Antibody Fv variants against a Planctomycetia plasmid stabilization system protein

Target, the plasmid stabilization system protein or one domain of it: MAFAMSAELHPDAIAELDLSADWYAERSPTASRNFLVAVDVAIATIVSDPNRFAYIDDRHQSCAVRKFPFQVVFRQAAGRILVIAIAHAKRRPGYWMSR

Starting Fv: VH: QVQLVQSGAEVKKPGASVKVSCKASGYTSTGDLIHWVRQAPGQGLEWMGRILYVLGYTKYAPRLQDRVTMTRDTSTSTVYMELSSLRSEDTAVYYCARSDEYNSDADWVWGQGTTVTVSS VL: DVVMTQSPLSLPVTLGQPASISCKSSQSLLEDTGDNFLNWFQQRPGQSPRRLIYKASSRASGVPDRFSGSGSGTDFTLKISRVEAEDVGVYYCMQDYKFPHTFGQGTRLEIK

HC and LC mark the binder's heavy and light chains, each numbered sequentially as shown. The site on the target is mostly helical. HC CDR-H2 meets the acidic target residues D18, D22 and D40, while CDR-H3 lies over the hydrophobic pair L36 and V37 and also reaches D40. The LC covers target S28, P29 and T30, with the positively charged target R33 nearby. All structures here are computed, and every gain or loss in binding is a prediction rather than a measurement. Each step is made on, and compared with, the best variant so far, called the working design.

Step 1 is HC E101L, which ranks far better than the start and becomes the working design. The glutamate in CDR-H3 rests against target L36 with its negative charge close to target D40. Leucine keeps the L36 contact, adds V37 and makes a backbone hydrogen bond to target R33, while the neighboring HC Y102 gains contact with target V41. The large gain probably comes from removing a charge repulsion and putting a nonpolar side chain on a nonpolar patch.

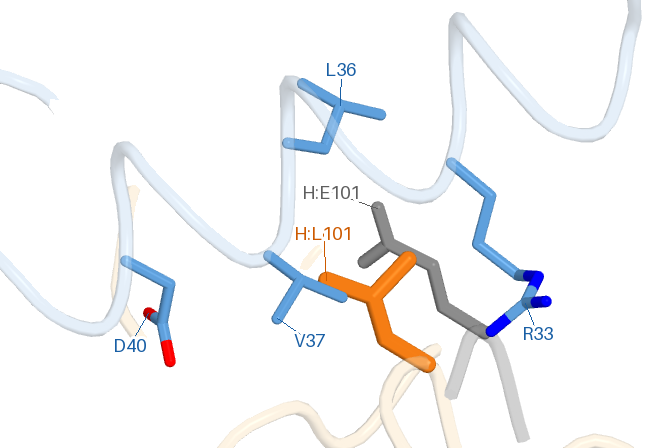
HC E101L, with the old side chain in gray, the new one in orange, and target R33, L36, V37 and D40 in blue. In every panel, a dashed line is a polar contact in that particular model; only those that persist from model to model count as bonds in the text.

Step 2, HC D32F + LC F37N, ranks about the same, so neither change is kept. HC position 32 in CDR-H1 has no lasting contact with the target as either residue. In CDR-L1, the phenylalanine ring sits against target P29, which the smaller asparagine only grazes. Packing against target T30 passes from LC E31 to LC T33, which may be a roughly even trade.

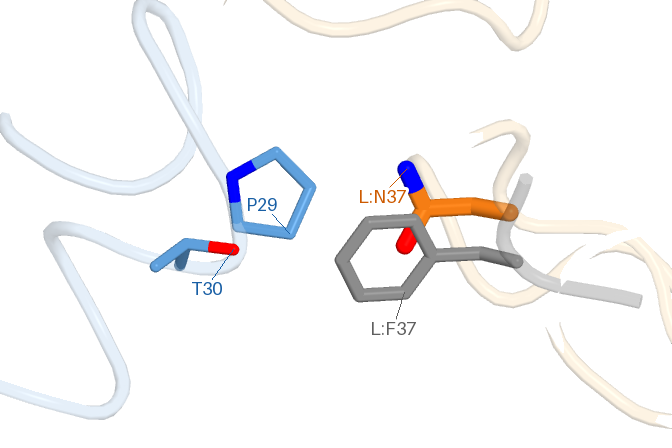
LC F37N beside target P29 and T30.

Step 3 combines HC G31N + LC F37W + LC Y97N. The variant ranks far worse and is dropped. HC position 31 in CDR-H1 swaps a glancing contact with target D40 for one with V37. The tryptophan keeps target P29 and extends to R33, while in CDR-L3 the asparagine only brushes target A25 and P29, losing the tyrosine's firmer contact with the proline. The bulky indole may fit poorly here, but the loss cannot be assigned to any single change.

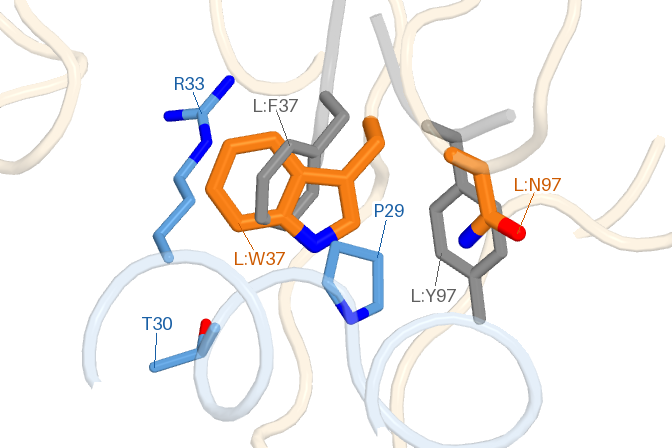
LC F37W + LC Y97N with target P29, T30 and R33.

In step 4, HC S104P ranks better and is carried forward. The serine in CDR-H3 does not consistently reach the target, whereas proline lies against target R33. Its ring offers a nonpolar surface suited to the long arginine side chain. Proline also restricts the backbone, so a steadier loop may contribute.

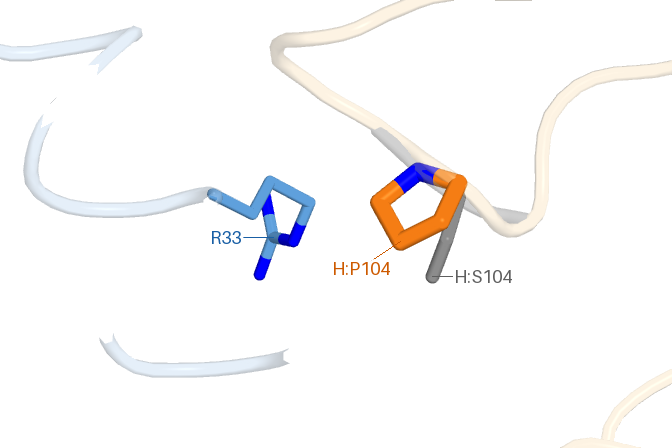
HC S104P next to target R33.

Step 5, HC T58I + HC P104E, leaves the ranking level, and the working design stands. Glutamate stays against target R33 and adds a salt bridge to it, while HC position 58 in CDR-H2 remains off the interface. Elsewhere, HC T30 gains a hydrogen bond to target D40, HC Y57 loses its bond to target D18, and the hydrophobic contacts of CDR-H2 rearrange. These effects may cancel, since the new salt bridge comes with no net benefit.

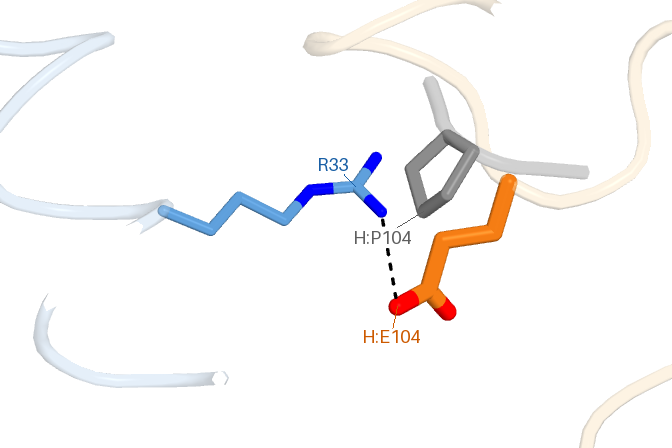
HC P104E and target R33.

With HC Y53V + HC Y57N, step 6 ranks better, and both CDR-H2 changes enter the working design. Position 53 has no persistent target contact before or after. At position 57, tyrosine covers target L17, D18 and L36 and hydrogen bonds to D18, but asparagine retains only L17. HC L52 now meets target L36, and HC L55 moves from target I43 to L17 and V39. HC K59 loses its salt bridge to target D18, and HC Y102 loses target V41. The repacked leucines may help, but the contacts do not clearly explain the gain or show which change provides it.

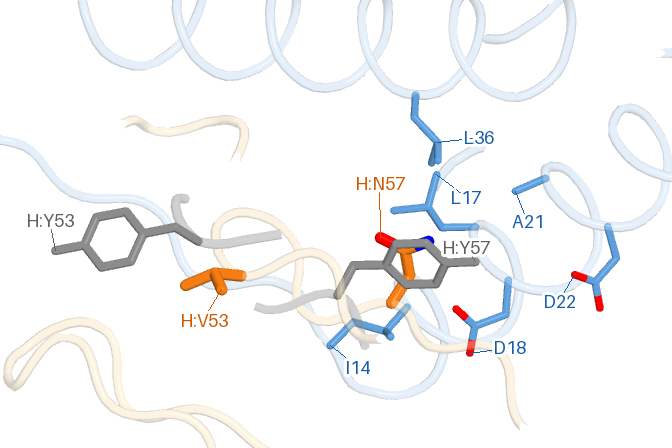
HC Y53V + HC Y57N, with target residues including L17, D18, D22 and L36.

Step 7, HC R50V, ranks far worse and is not kept. This CDR-H2 arginine makes only marginal contact with target L36, yet with valine the Fv cannot be placed reliably on the target. So small a contact does not account for so large a loss. The arginine may support the neighboring loops or help complement the acidic site.

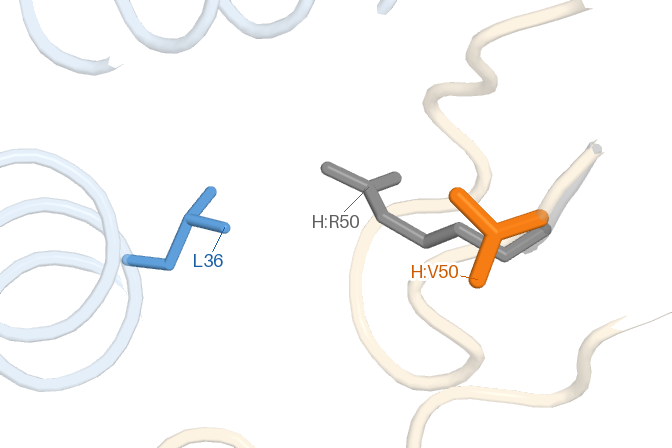
HC R50V near target L36, with the variant laid onto the earlier design's pose.

Step 8 makes HC V54S + HC N57Y + LC F37H, ranks better and gives a new working design. In CDR-H2, serine hydrogen bonds to target D40, which valine hardly reaches, and a hydroxyl is a natural partner for that carboxylate. The returning tyrosine again covers target L17, D18 and L36 and bonds to D18. Histidine keeps a ring against target P29. The pose shifts and undoes the indirect effects of step 6: HC L55 returns to target I43, HC K59 to target D18 and HC Y102 to target V41, while HC L52 leaves target L36. The added polar contacts are a plausible source of the gain, though no change is tested alone.

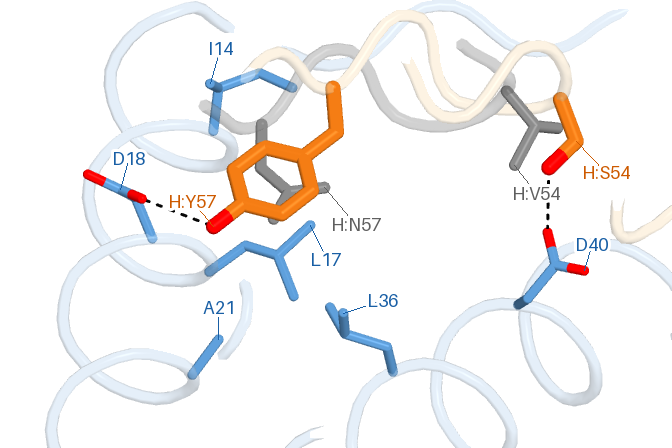
HC V54S + HC N57Y among target residues including L17, D18, L36 and D40.

At step 9, HC L55I makes no clear difference to the ranking, so leucine stays. Isoleucine holds the same contact with target I43 and adds target L9. This part of CDR-H2 appears to accept either branched hydrophobic side chain, and the extra contact brings no predicted gain in binding.

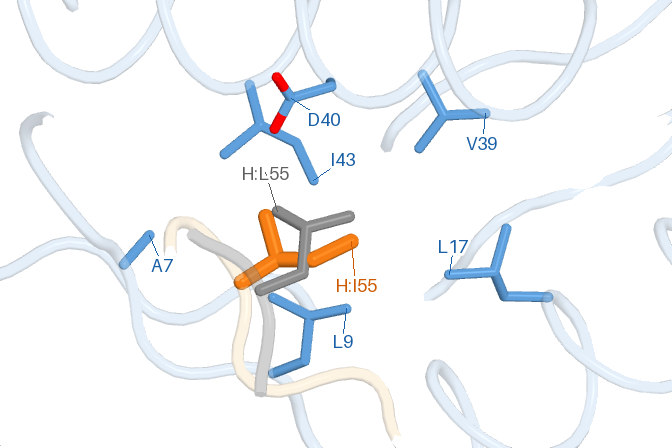
HC L55I with target L9, V39, I43 and their neighbors.

Step 10, HC L55I + HC K59H + HC L101F, ranks worse and is set aside. Isoleucine behaves as in step 9. The CDR-H2 lysine forms salt bridges with target D18 and D22, and the shorter, mostly neutral histidine loses both. Phenylalanine keeps target L36 and V37 and adds R33, while LC E31 loses its packing with target S28. Since HC L55I alone is neutral, the lost salt bridges are a likely cause, although a cost from the larger ring at 101 cannot be excluded.

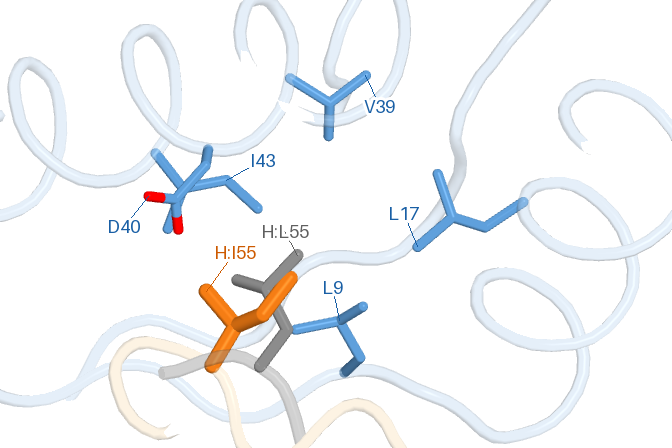
HC L55I in the combined variant, with target residues including L9, L17 and I43.

HC L101K, in step 11, ranks far worse, and leucine is retained. The leucine covers target L36 and V37, while the lysine variant gives no trustworthy arrangement of the complex from which to read contacts. Lysine might seem a good partner for nearby target D40, but both charged residues tried here fall far below leucine. This suggests that the position needs hydrophobic character, beyond simple relief from repulsion.

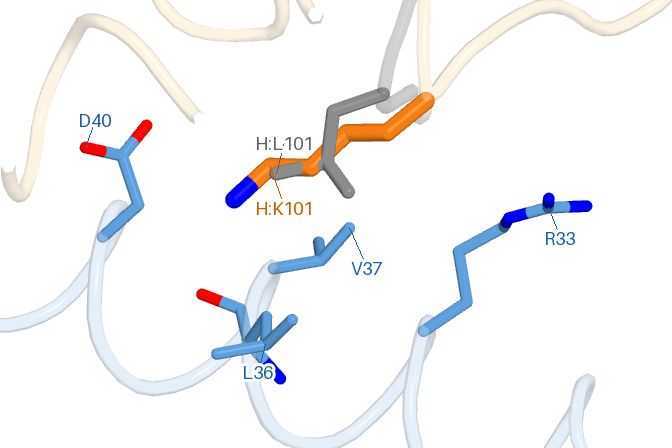
HC L101K with target R33, L36, V37 and D40.

Step 12 is LC D35N, which ranks on a par with the working design and is not adopted. The CDR-L1 aspartate has no regular partner on the target, and asparagine just skims target T30. HC L55 also picks up target L9. The charge at this peripheral position seems to matter little.

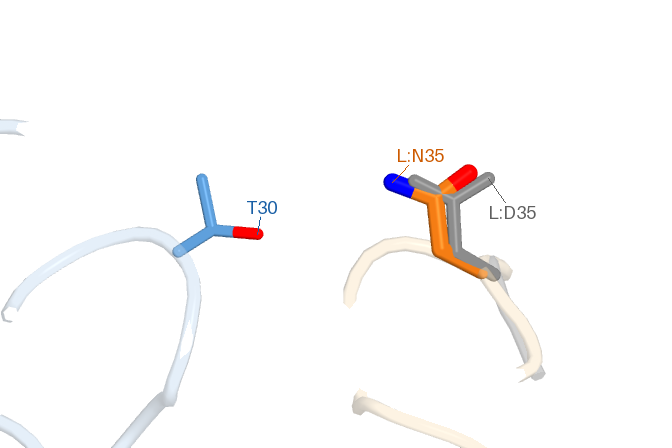
LC D35N near target T30.

In step 13, HC Y57I + LC Y97I ranks worse, so both tyrosines stay. Isoleucine at HC 57 still meets target L17 and L36, but it has no hydroxyl and loses both the packing and the hydrogen bond with D18. The salt bridge from HC K59 to target D18 also goes, as does the contact of HC L55 with target I43, while HC L101 gains target R33. Isoleucine at LC 97 keeps target P29. The losses cluster in CDR-H2, pointing to the HC change as the likelier cause.

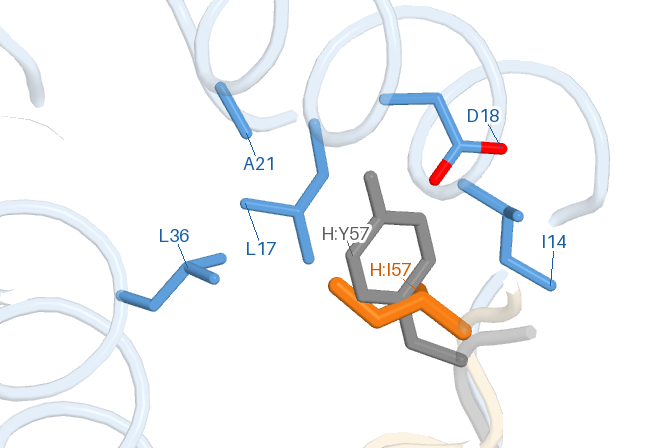
HC Y57I with target I14, L17, D18, A21 and L36.

The ranking holds steady for step 14, LC E31D, and the working design is unchanged. In CDR-L1, glutamate lies along target S28, P29 and T30, hydrogen bonding to S28 and to both the side chain and backbone of T30. The shorter aspartate keeps P29 and a bond to T30. The adjacent LC D32 takes over the bond to target S28, which may make up for the reduced reach.

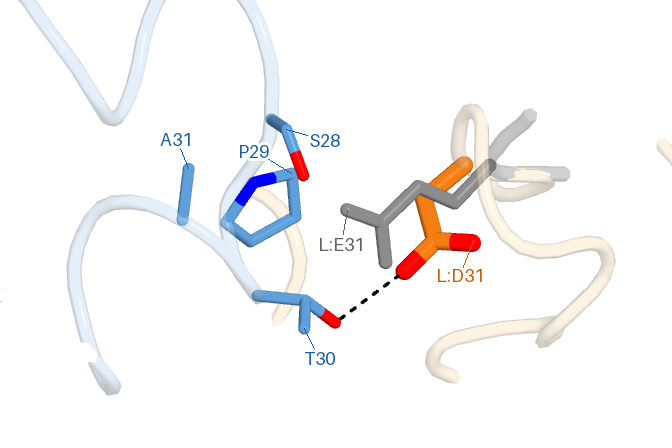
LC E31D alongside target S28, P29, T30 and A31.

Step 15 makes LC Y97I alone, ranks about the same and is not carried forward. Here isoleucine makes only faint contact with target P29, where tyrosine sits firmly. That this costs so little strengthens the inference that HC Y57I drives the loss in step 13.

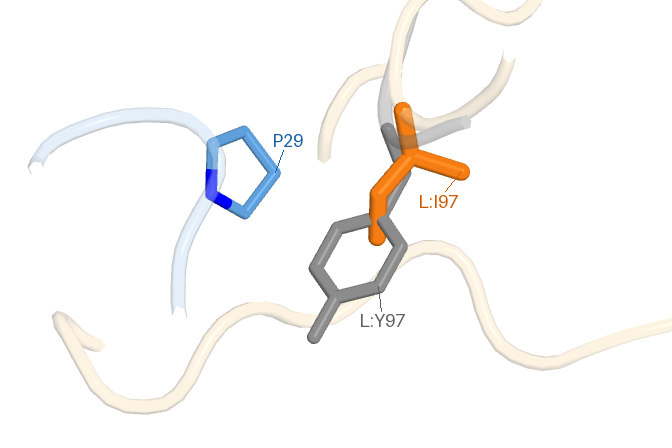
LC Y97I beside target P29.

Step 16, LC Y97V, also ranks level, and tyrosine remains. Valine rests on target P29 as the tyrosine does, so this contact does not appear to need an aromatic ring or a hydroxyl.

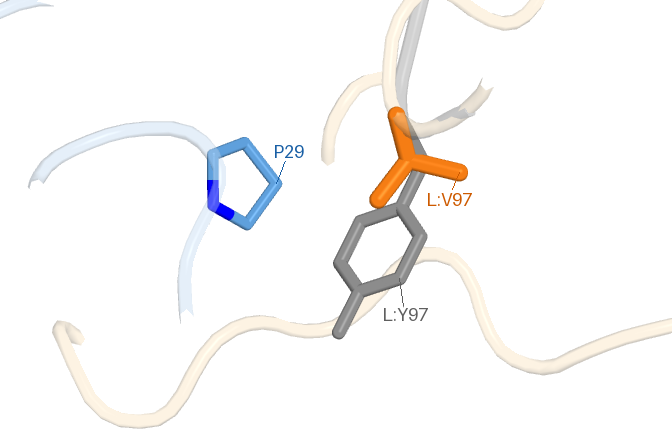
LC Y97V and target P29.

The best design overall is the working design from step 8. It carries HC Y53V + HC V54S + HC E101L + HC S104P + LC F37H, with HC 57 back at its original tyrosine. It ranks far better than the start, and its interface is predicted with confidence.

Final Fv: VH: QVQLVQSGAEVKKPGASVKVSCKASGYTSTGDLIHWVRQAPGQGLEWMGRILVSLGYTKYAPRLQDRVTMTRDTSTSTVYMELSSLRSEDTAVYYCARSDLYNPDADWVWGQGTTVTVSS VL: DVVMTQSPLSLPVTLGQPASISCKSSQSLLEDTGDNHLNWFQQRPGQSPRRLIYKASSRASGVPDRFSGSGSGTDFTLKISRVEAEDVGVYYCMQDYKFPHTFGQGTRLEIK

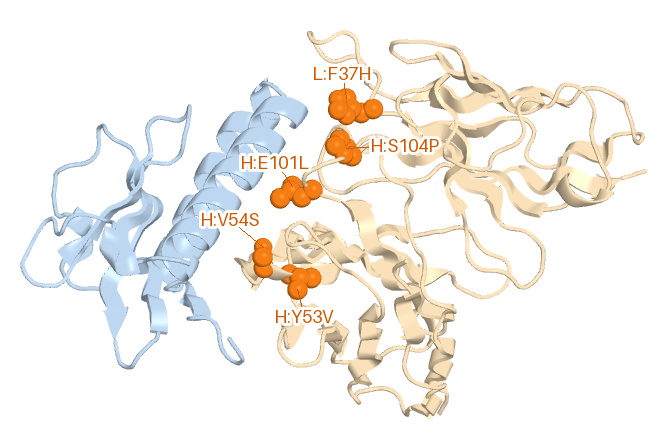
The whole final complex, with the target in pale blue, the binder in pale orange and the side chains that differ from the start as orange spheres.

Against this target, the predictions favor a hydrophobic center in CDR-H3, flanked by polar partners for the acidic residues. The clearest preference is for leucine at HC 101, over target L36 and V37. Beside it, HC Y102 covers target V37 and V41 and hydrogen bonds to D40, although it is never varied. Proline at HC 104 suits target R33 better than serine does, and glutamate there ranks similarly in a paired change.

In CDR-H2, the favored design has a small hydrogen bond donor at HC 54 for target D40, leucine or isoleucine at HC 55 for target I43, and lysine at HC 59 for target D18 and D22. Tyrosine at HC 57 combines hydrophobic contact with a bond to target D18 and appears preferable to isoleucine, though asparagine also occurs in an improved variant. The evidence at HC 54, 57 and 59 comes only from combined changes. The LC is more permissive around target S28 to T30, accepting glutamate or aspartate at LC 31 and tyrosine, isoleucine or valine at LC 97, with histidine at LC 37 in the best design.

The predictions argue most strongly against a charged residue at HC 101 and against replacing HC R50 with valine, despite its slight direct contact. They also disfavor the combination HC G31N + LC F37W + LC Y97N and, less sharply, the variant in which HC 59 loses both of its acidic partners on the target.